The target is the probable septum site-determining protein MinC from Megamonas: MNELITFKGSNDGLILVITKKANFNQIKEALSKKLASCSNFFEDNTTISLKDDKFSQEEQNILADILKQYQLNLKIVAVDKTATNQHCSAQNPPLIIKRTVRGGEEIFSKGSIVIEGNVNPGAKIIAGGNIDIHGHCRGIVYAGAYGDINSYIIADKLSPLQIRIAHLIARAPDNSENITDNKKSSTPEKAIICDNTIILEPFNREN

The starting binder is a nanobody, numbered sequentially along its chain: QVQLQESGGGLVQAGGSLRLSCAASGNISSIFGMGWYRQAPGKEREFVAAIFILGNTYYADSVKGRFTISRDNAKNTVYLQMNSLKPEDTAVYYCASFPTDYWGQGTQVTVSS

Folding the sequences together gives this model.
Amino acid sequence: MNELITFKGSNDGLILVITKKANFNQIKEALSKKLASCSNFFEDNTTISLKDDKFSQEEQNILADILKQYQLNLKIVAVDKTATNQHCSAQNPPLIIKRTVRGGEEIFSKGSIVIEGNVNPGAKIIAGGNIDIHGHCRGIVYAGAYGDINSYIIADKLSPLQIRIAHLIARAPDNSENITDNKKSSTPEKAIICDNTIILEPFNREN
Amino acid sequence: QVQLQESGGGLVQAGGSLRLSCAASGNISSIFGMGWYRQAPGKEREFVAAIFILGNTYYADSVKGRFTISRDNAKNTVYLQMNSLKPEDTAVYYCASFPTDYWGQGTQVTVSS
Repeated sequence: MNELITFKGSNDGLILVITKKANFNQIKEALSKKLASCSNFFEDNTTISLKDDKFSQEEQNILADILKQYQLNLKIVAVDKTATNQHCSAQNPPLIIKRTVRGGEEIFSKGSIVIEGNVNPGAKIIAGGNIDIHGHCRGIVYAGAYGDINSYIIADKLSPLQIRIAHLIARAPDNSENITDNKKSSTPEKAIICDNTIILEPFNREN
Repeated sequence: QVQLQESGGGLVQAGGSLRLSCAASGNISSIFGMGWYRQAPGKEREFVAAIFILGNTYYADSVKGRFTISRDNAKNTVYLQMNSLKPEDTAVYYCASFPTDYWGQGTQVTVSS
């Protein structure tokens, strides 16, 4: 059962997501309840972003006042419905690491992480959003660390010790998948949650 | 470092209710979520419920509709309200944090028929 309101992590803060159609009073009440249950985790003056295409100025002001009671700031992000899809998901650029992450290192971002290099055994990558590795992943990778089950992990070669997305954990395949040895050497893979299970699927970076 | 302390376990008749608590202390800013797992004798530990700091909650199918996870911000405490308990719910219940794996000591829940 999806809740009416959820927060999604990003590099620049949190995004308020309304997951179902609802009238404003329902949204207002759900926001107040959510903040009462979770506001201690946020630093004062944390920015909460909201896409603007659903609310009047008066409604936006009311939501801002609710957030201000919890020392949070509302930022309205315009939704350009005439724009192409090319930048819809890029409001918060990822943390980019232009090197191999070595064993013993831990990399953390509130948002998404892009690694232009390998992730060696013993390394740990933790992202509030997605993880995209342009190289060989042999470490531990944890996407959706704030509980975003729609987060994913991509690597050019995905051989991790452990994959985590939100509340789910999966370990790298073992010798029971001997028919996939050639497949692993030739195709990037994407880890996602499907039906409460982490699955791997081939990923095409160019298309 | 984070310490997790469970409480609220015990013996209850089938159809009854219990409320588990898990209080977090130490470096609270490193915790993005907390949840419950359980392990019956001779079985693997299984996920029960989780709540993340963004307010989203998740439940195992076996407990959905009967269990409710919630959080008290002022006390840094997560609760698991367990209603309509069944003998199959008998297990040691462990509190765990996300993303770093801190675990409590466990609390026994026994549901008698």

The site combines target loops bearing Tyr146, Gly147 and His167, strands bearing Phe7, Tyr142 and Arg164, and helical residues such as Phe41. The binder meets it with all three CDR loops and part of its framework. All structures and outcomes here are computed, and none is confirmed by experiment. Each trial makes substitutions in the incumbent, the best design so far, and is compared with it.

Does I28V reduce the binder's predicted hold on the target? No, the hold is about the same, and the incumbent stays. Neither isoleucine nor the smaller valine makes lasting contact from this CDR1 position, so the missing carbon probably has little to contribute.

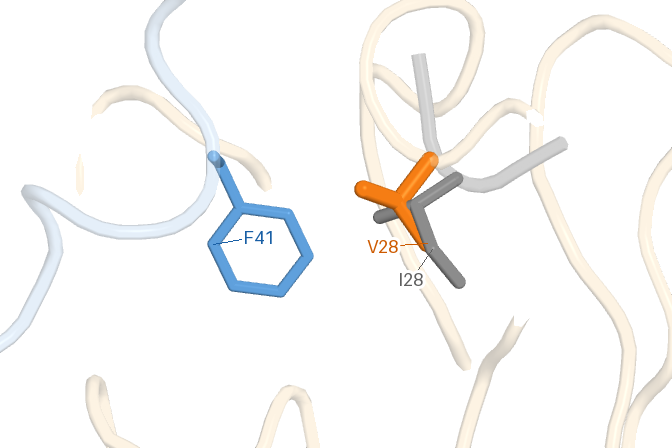
I28V near target Phe41, with the old side chain gray, the new one orange and target residues blue. Throughout, dashed lines are the polar contacts of just the one model drawn; a bond that most other predictions lack is treated as absent in the text.

Would L54V leave the binder binding any differently? No, the prediction is essentially unchanged, and Leu54 stays. In CDR2, leucine rests against target Phe7, Lys8 and Leu14. Valine keeps Phe7 and Leu14 and trades Lys8 for Phe42, suggesting that this largely hydrophobic patch accepts either shape.

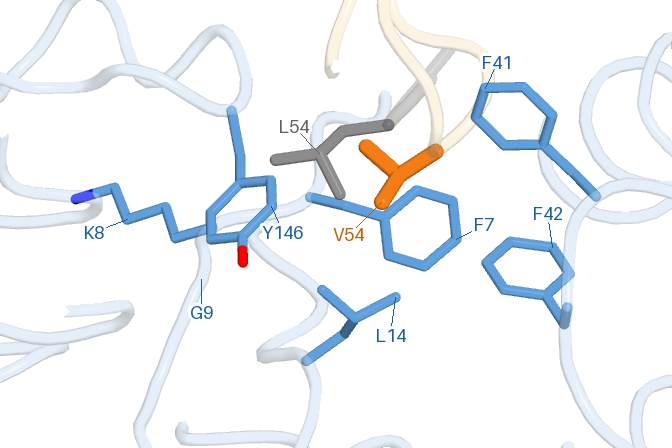
L54V beside target Phe7, Lys8, Leu14 and Phe42.

True or false: F52W+P99V would cost the binder some binding. True, predicted binding falls, and the pair is dropped. In the incumbent, CDR2's Phe52 lies against target Tyr146, Gly147, Ala166 and His167, while CDR3's Pro99 touches target Ile126 and Tyr142. The variant cannot be placed reliably. Tryptophan may crowd the target loops, or losing proline may loosen CDR3.

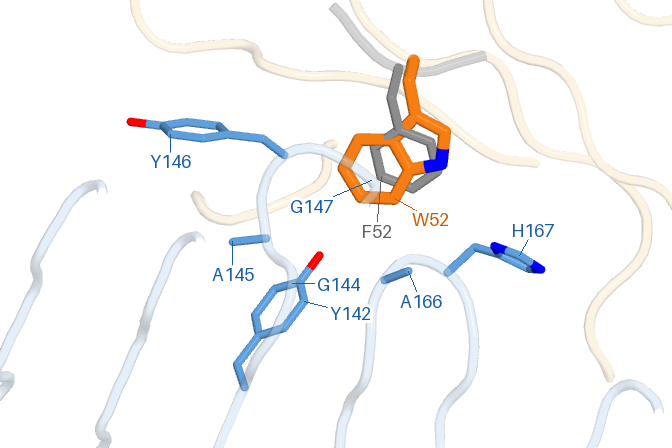
F52W beside target Tyr146, Gly147, Ala166 and His167.

Is F98L a neutral change for binding? Yes, it is predicted to be about neutral and is not kept. Phe98 in CDR3 leans on target His167, whereas leucine only grazes target Tyr142 and Arg164. Binder Asp61 gains a hydrogen bond to target Asn196, which might offset the lost ring contact.

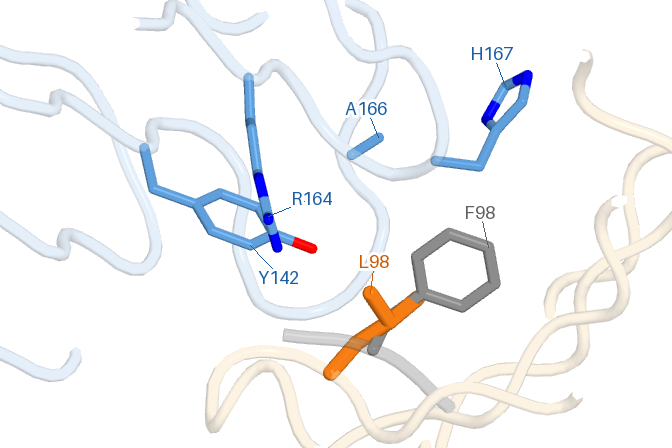
F98L beside target Tyr142, Arg164 and His167.

Does Y58L+D101Q weaken the predicted hold? Yes, it does, and both are discarded. In CDR2, leucine preserves Tyr58's packing on target Ile149 and His167 but cannot make its hydrogen bond to the target Gly147 backbone. In CDR3, neutral glutamine turns Asp101's salt bridge with target Arg164 into simple contact. Binder Phe52 also leaves target Ala166 and His167. Either substitution could be responsible.

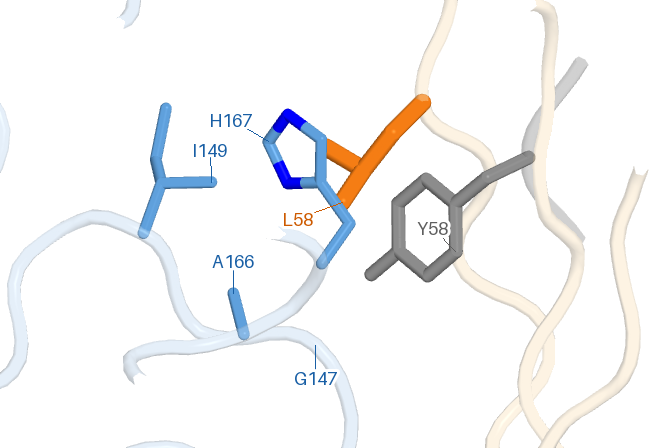
Y58L beside target Gly147, Ile149 and His167.

Would F98Y make any difference to binding? Yes, predicted binding is stronger, and this variant becomes the incumbent. Both rings sit against target His167, and the added hydroxyl shows no new hydrogen bond. It may suit the polar surroundings, but the contacts do not explain the gain.

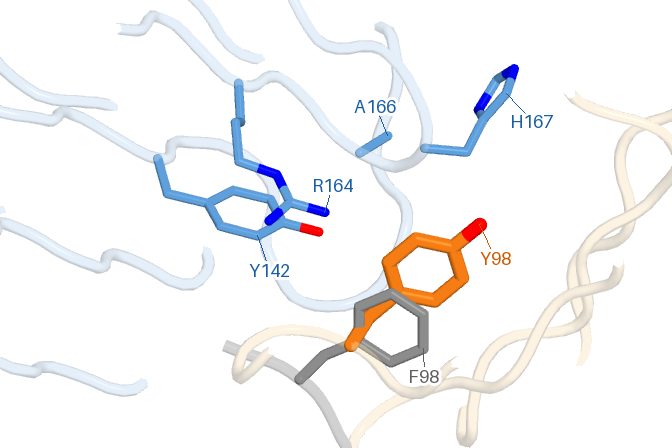
F98Y beside target Tyr142, Arg164 and His167.

True or false: I53T+L54G would sacrifice some binding. True, modelled binding drops, and neither is kept. In the incumbent's CDR2, Ile53 touches target Phe41, while Leu54 touches target Phe7 and Tyr146 and forms backbone hydrogen bonds to target Thr6 and Lys34. Neither replacement holds a contact, and binder Asn56 loses its hydrogen bond to target Gly147. Removing neighboring hydrophobic side chains together plausibly leaves the loop poorly anchored.

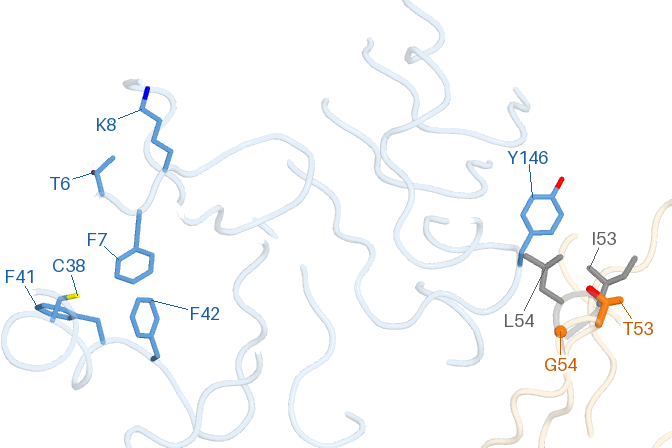
I53T+L54G beside target Thr6, Phe7, Phe41 and Tyr146.

Is F52Y+L54G neutral for binding? No, it is predicted to be beneficial, and both substitutions join Tyr98 in the new incumbent. Tyr52 keeps the ring against target Tyr146, Gly147 and His167, and adds hydrogen bonds to His167's backbone and side chain. Gly54 gives up leucine's contacts and merely brushes the target.

The binder also shifts. Its framework Tyr37 now hydrogen-bonds to the target His167 backbone and touches target Ile169, and its Glu44 forms a salt bridge with target Arg171. Binder Phe32 leaves target Phe108 and Ala145, and binder Asn56 loses its bond to target Gly147. The new hydroxyl is an appealing explanation, but glycine may help permit the shift, so the credit belongs to the pair.

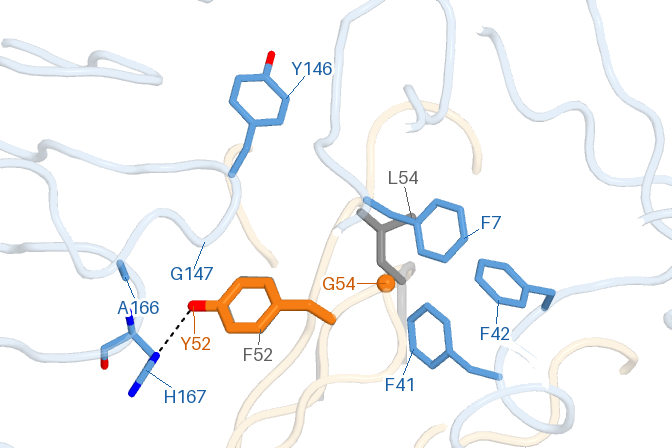
F52Y+L54G beside target Phe7, Tyr146, Gly147 and His167, with the old binder laid onto the new pose.

Does F32I+Y59F loosen the predicted hold? Yes, and the incumbent stands. In CDR1, isoleucine keeps Phe32's contact with target Tyr146 and adds target Gly9. In CDR2, phenylalanine keeps Tyr59's backbone hydrogen bond to target Asn196. An aromatic ring may suit Tyr146 better, but the contacts reveal no clear cause.

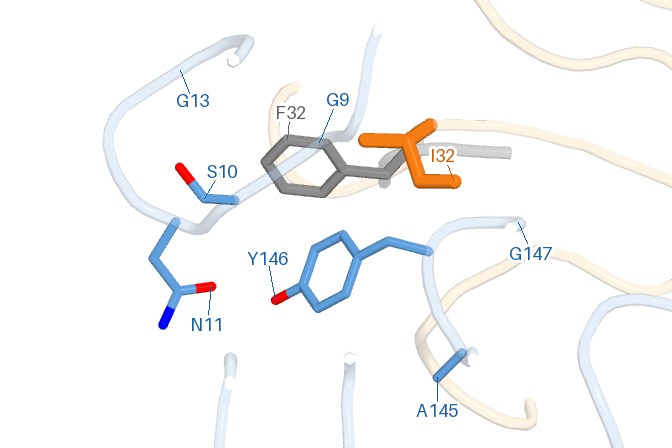
F32I beside target Gly9 and Tyr146.

Would Y58R+D101M change how the binder binds? Yes, predicted binding is far weaker, and the pair is rejected. The incumbent's Tyr58 covers target Ile149 and His167, and its Asp101 now forms salt bridges with target Lys124 and Arg164. The variant has no dependable pose. Putting a charge beside Ile149 while removing the partner of those basic residues could harm both areas.

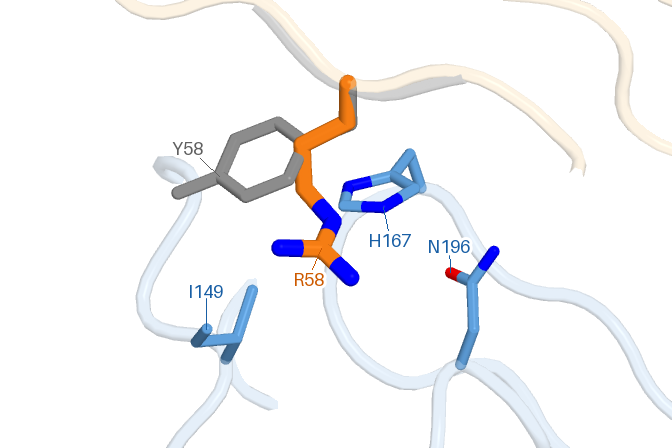
Y58R beside target Ile149 and His167, with the variant laid onto the earlier pose.

True or false: Y98L would give up some binding. True, computed binding declines, and Tyr98 stays. Leucine still touches target His167, and the variant even adds contacts elsewhere, so the contacts do not account for the loss. Since leucine earlier matched phenylalanine, the advantage seems specific to tyrosine rather than to any aromatic ring.

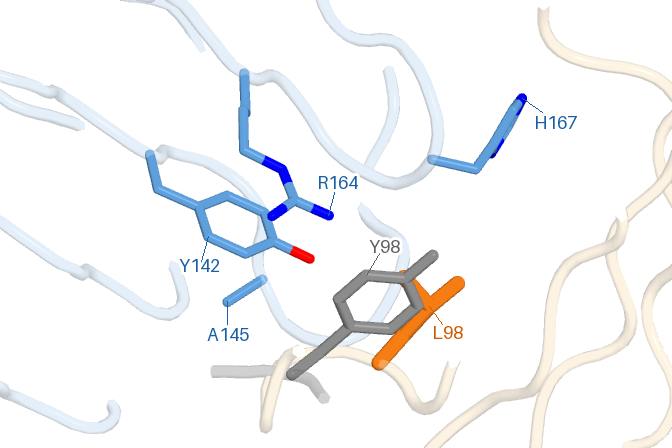
Y98L beside target Tyr142, Arg164 and His167.

Is A50W neutral as far as binding goes? No, it is predicted to be severely detrimental, and Ala50 stays. This small CDR2 residue touches target His167, which binder Phe47, Tyr52, Tyr58 and Tyr98 also surround. Tryptophan yields no trustworthy pose, probably because there is no room for its double ring.

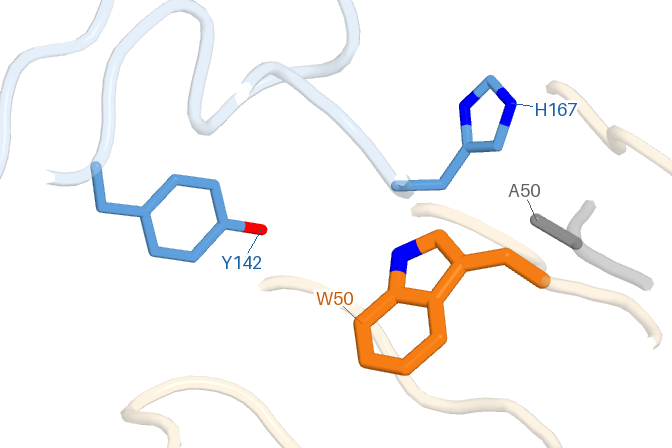
A50W beside target Tyr142 and His167.

Does F32I+Y52F reduce the predicted hold? Yes, greatly, and both are discarded. Binder Phe32 and Tyr52 both lie against target Tyr146, and Tyr52 also hydrogen-bonds to target His167. The variant lacks the first ring and the second residue's hydroxyl, and it finds no convincing pose. Weakening adjacent supports together may explain the size of the loss.

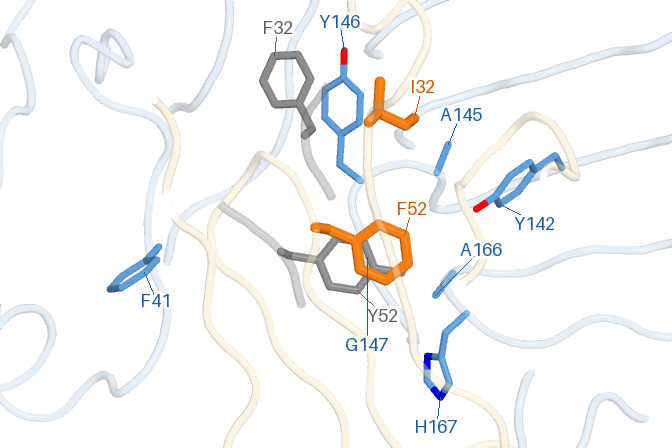
F32I+Y52F beside target Tyr146, Gly147 and His167.

Would D101Q alter binding? Yes, it is predicted to be weaker, and Asp101 stays. Glutamine touches target Tyr142 and hydrogen-bonds to target Arg164, but the salt bridges to target Lys124 and Arg164 are gone. With this substitution now on its own, the result suggests that negative charge matters here beyond hydrogen bonding.

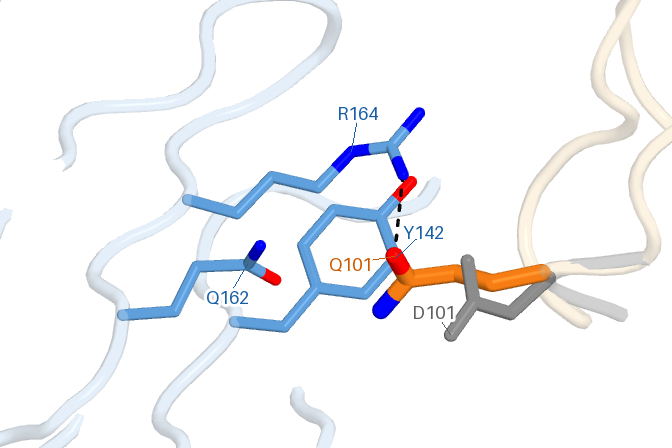
D101Q beside target Tyr142 and Arg164, with the old binder laid onto the new pose.

True or false: Y52F+Y59E would cost some binding. True, expected binding falls, and the incumbent remains. Phe52 keeps the ring contacts but loses the hydrogen bonds to target His167, while Glu59 loses the backbone bond to target Asn196. Binder Phe32 returns to target Phe108 and Ala145, and framework contacts with target Leu168, Ile169 and Arg171 disappear. This partial return to the starting arrangement fits a positioning role for Tyr52's hydroxyl, though Glu59 may share the blame.

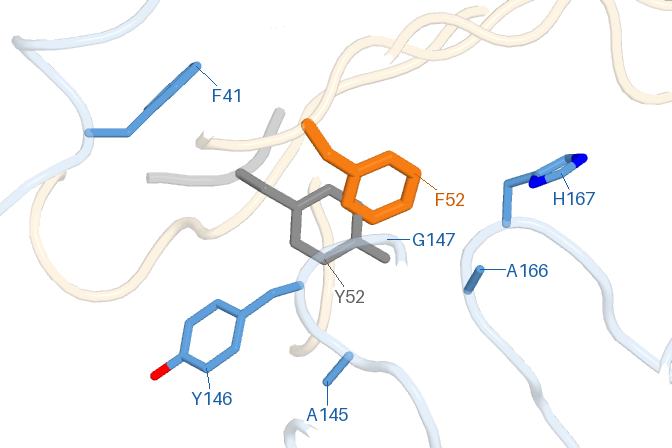
Y52F beside target Tyr146, Gly147, Ala166 and His167.

Is P99L a neutral change? No, it is predicted to be highly detrimental, and Pro99 stays. In the incumbent, proline nestles against target Ala145 and Tyr146, whereas the leucine variant cannot be positioned with confidence. Proline's compact ring may both fit this surface and restrain CDR3, which would also accord with the earlier loss involving valine.

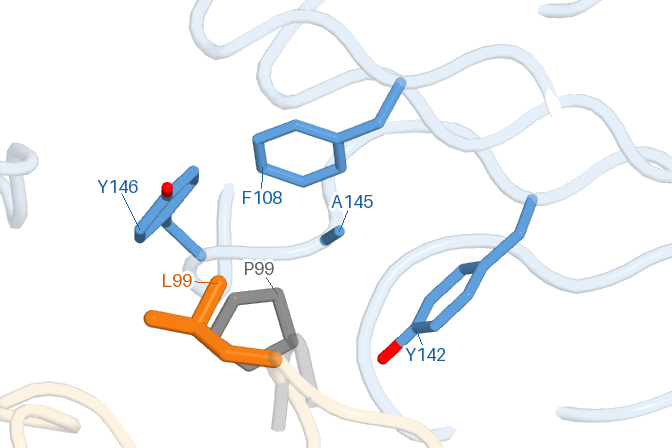
P99L beside target Ala145 and Tyr146, with the variant laid onto the earlier pose.

Does G55V lessen the predicted hold? Yes, so Gly55 stays. This CDR2 glycine makes no persistent contact in the incumbent. Valine reaches target Glu3, and binder Ile53 gains target Phe7, so lost contacts are not the explanation. The loop may need a backbone shape that glycine adopts more easily than branched valine.

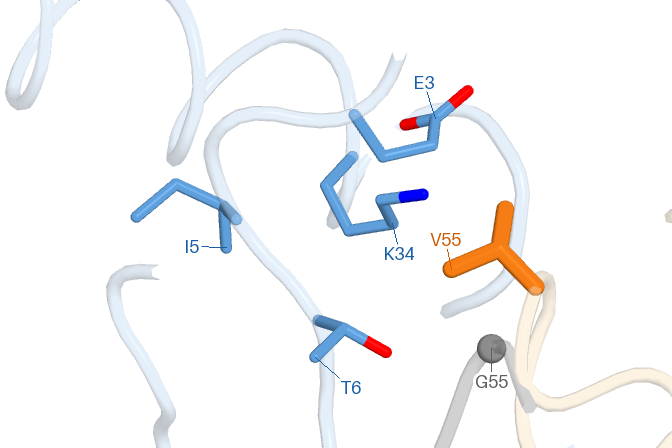
G55V beside target Glu3 and Lys34, with the old binder laid onto the new pose.

Would Y58G leave binding any different? Yes, predicted binding is far weaker, and Tyr58 stays. Its ring spans target Ile149 and His167, whereas glycine scarcely reaches His167. Binder Glu44 also loses its salt bridge to target Arg171, and new contacts with target Asn196 and Phe41 do not compensate. The ring probably helps seat the whole binder.

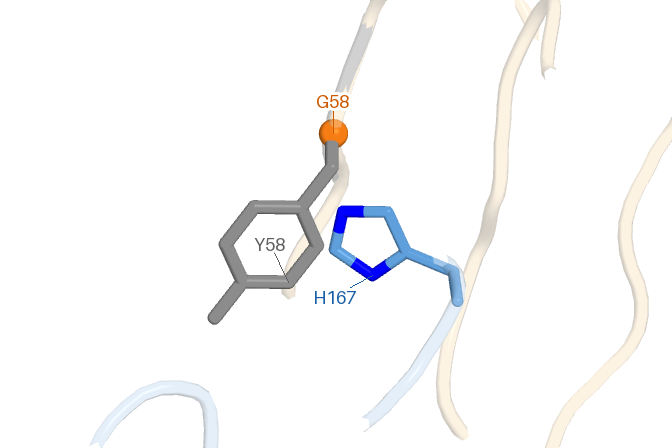
Y58G beside target His167, with the old binder laid onto the new pose.

The best design overall carries F52Y+L54G+F98Y, has a confidently modelled interface and is predicted to bind far better than the start: QVQLQESGGGLVQAGGSLRLSCAASGNISSIFGMGWYRQAPGKEREFVAAIYIGGNTYYADSVKGRFTISRDNAKNTVYLQMNSLKPEDTAVYYCASYPTDYWGQGTQVTVSS

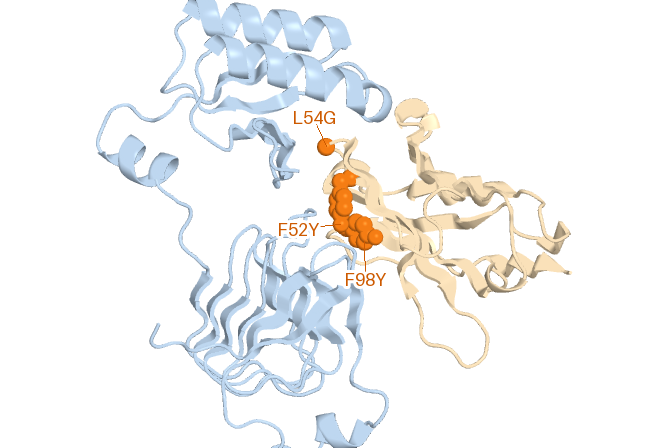
The final complex, with the target pale blue, the binder pale orange and the side chains that differ from the start as orange spheres.

For this target, the predictions favor a binder that surrounds target His167 with aromatic side chains. Binder position 52 suits tyrosine, which packs on target Tyr146 and hydrogen-bonds to His167, although its benefit appears only together with Gly54. Position 58 needs a substantial side chain across target Ile149 and His167, with tyrosine the best tried, and position 98 prefers tyrosine to phenylalanine or leucine. Among these rings, small Ala50 is favored.

Around that center, the predictions favor binder Pro99 against target Ala145 and Tyr146, a negative charge at binder position 101 facing target Lys124 and Arg164, and glycine at binder position 55. Binder Phe32 on target Tyr146 and binder Ile53 on target Phe41 and Phe42 look worth keeping, though neither is tested alone. Framework Tyr37, Glu44, Phe47 and Trp103 extend the interface along target residues 167 to 171. The changes to avoid in the binder are bulk at 50, loss of the ring at 58, loss of proline at 99, a branched side chain at 55 and loss of charge at 101, even when the replacement adds contacts.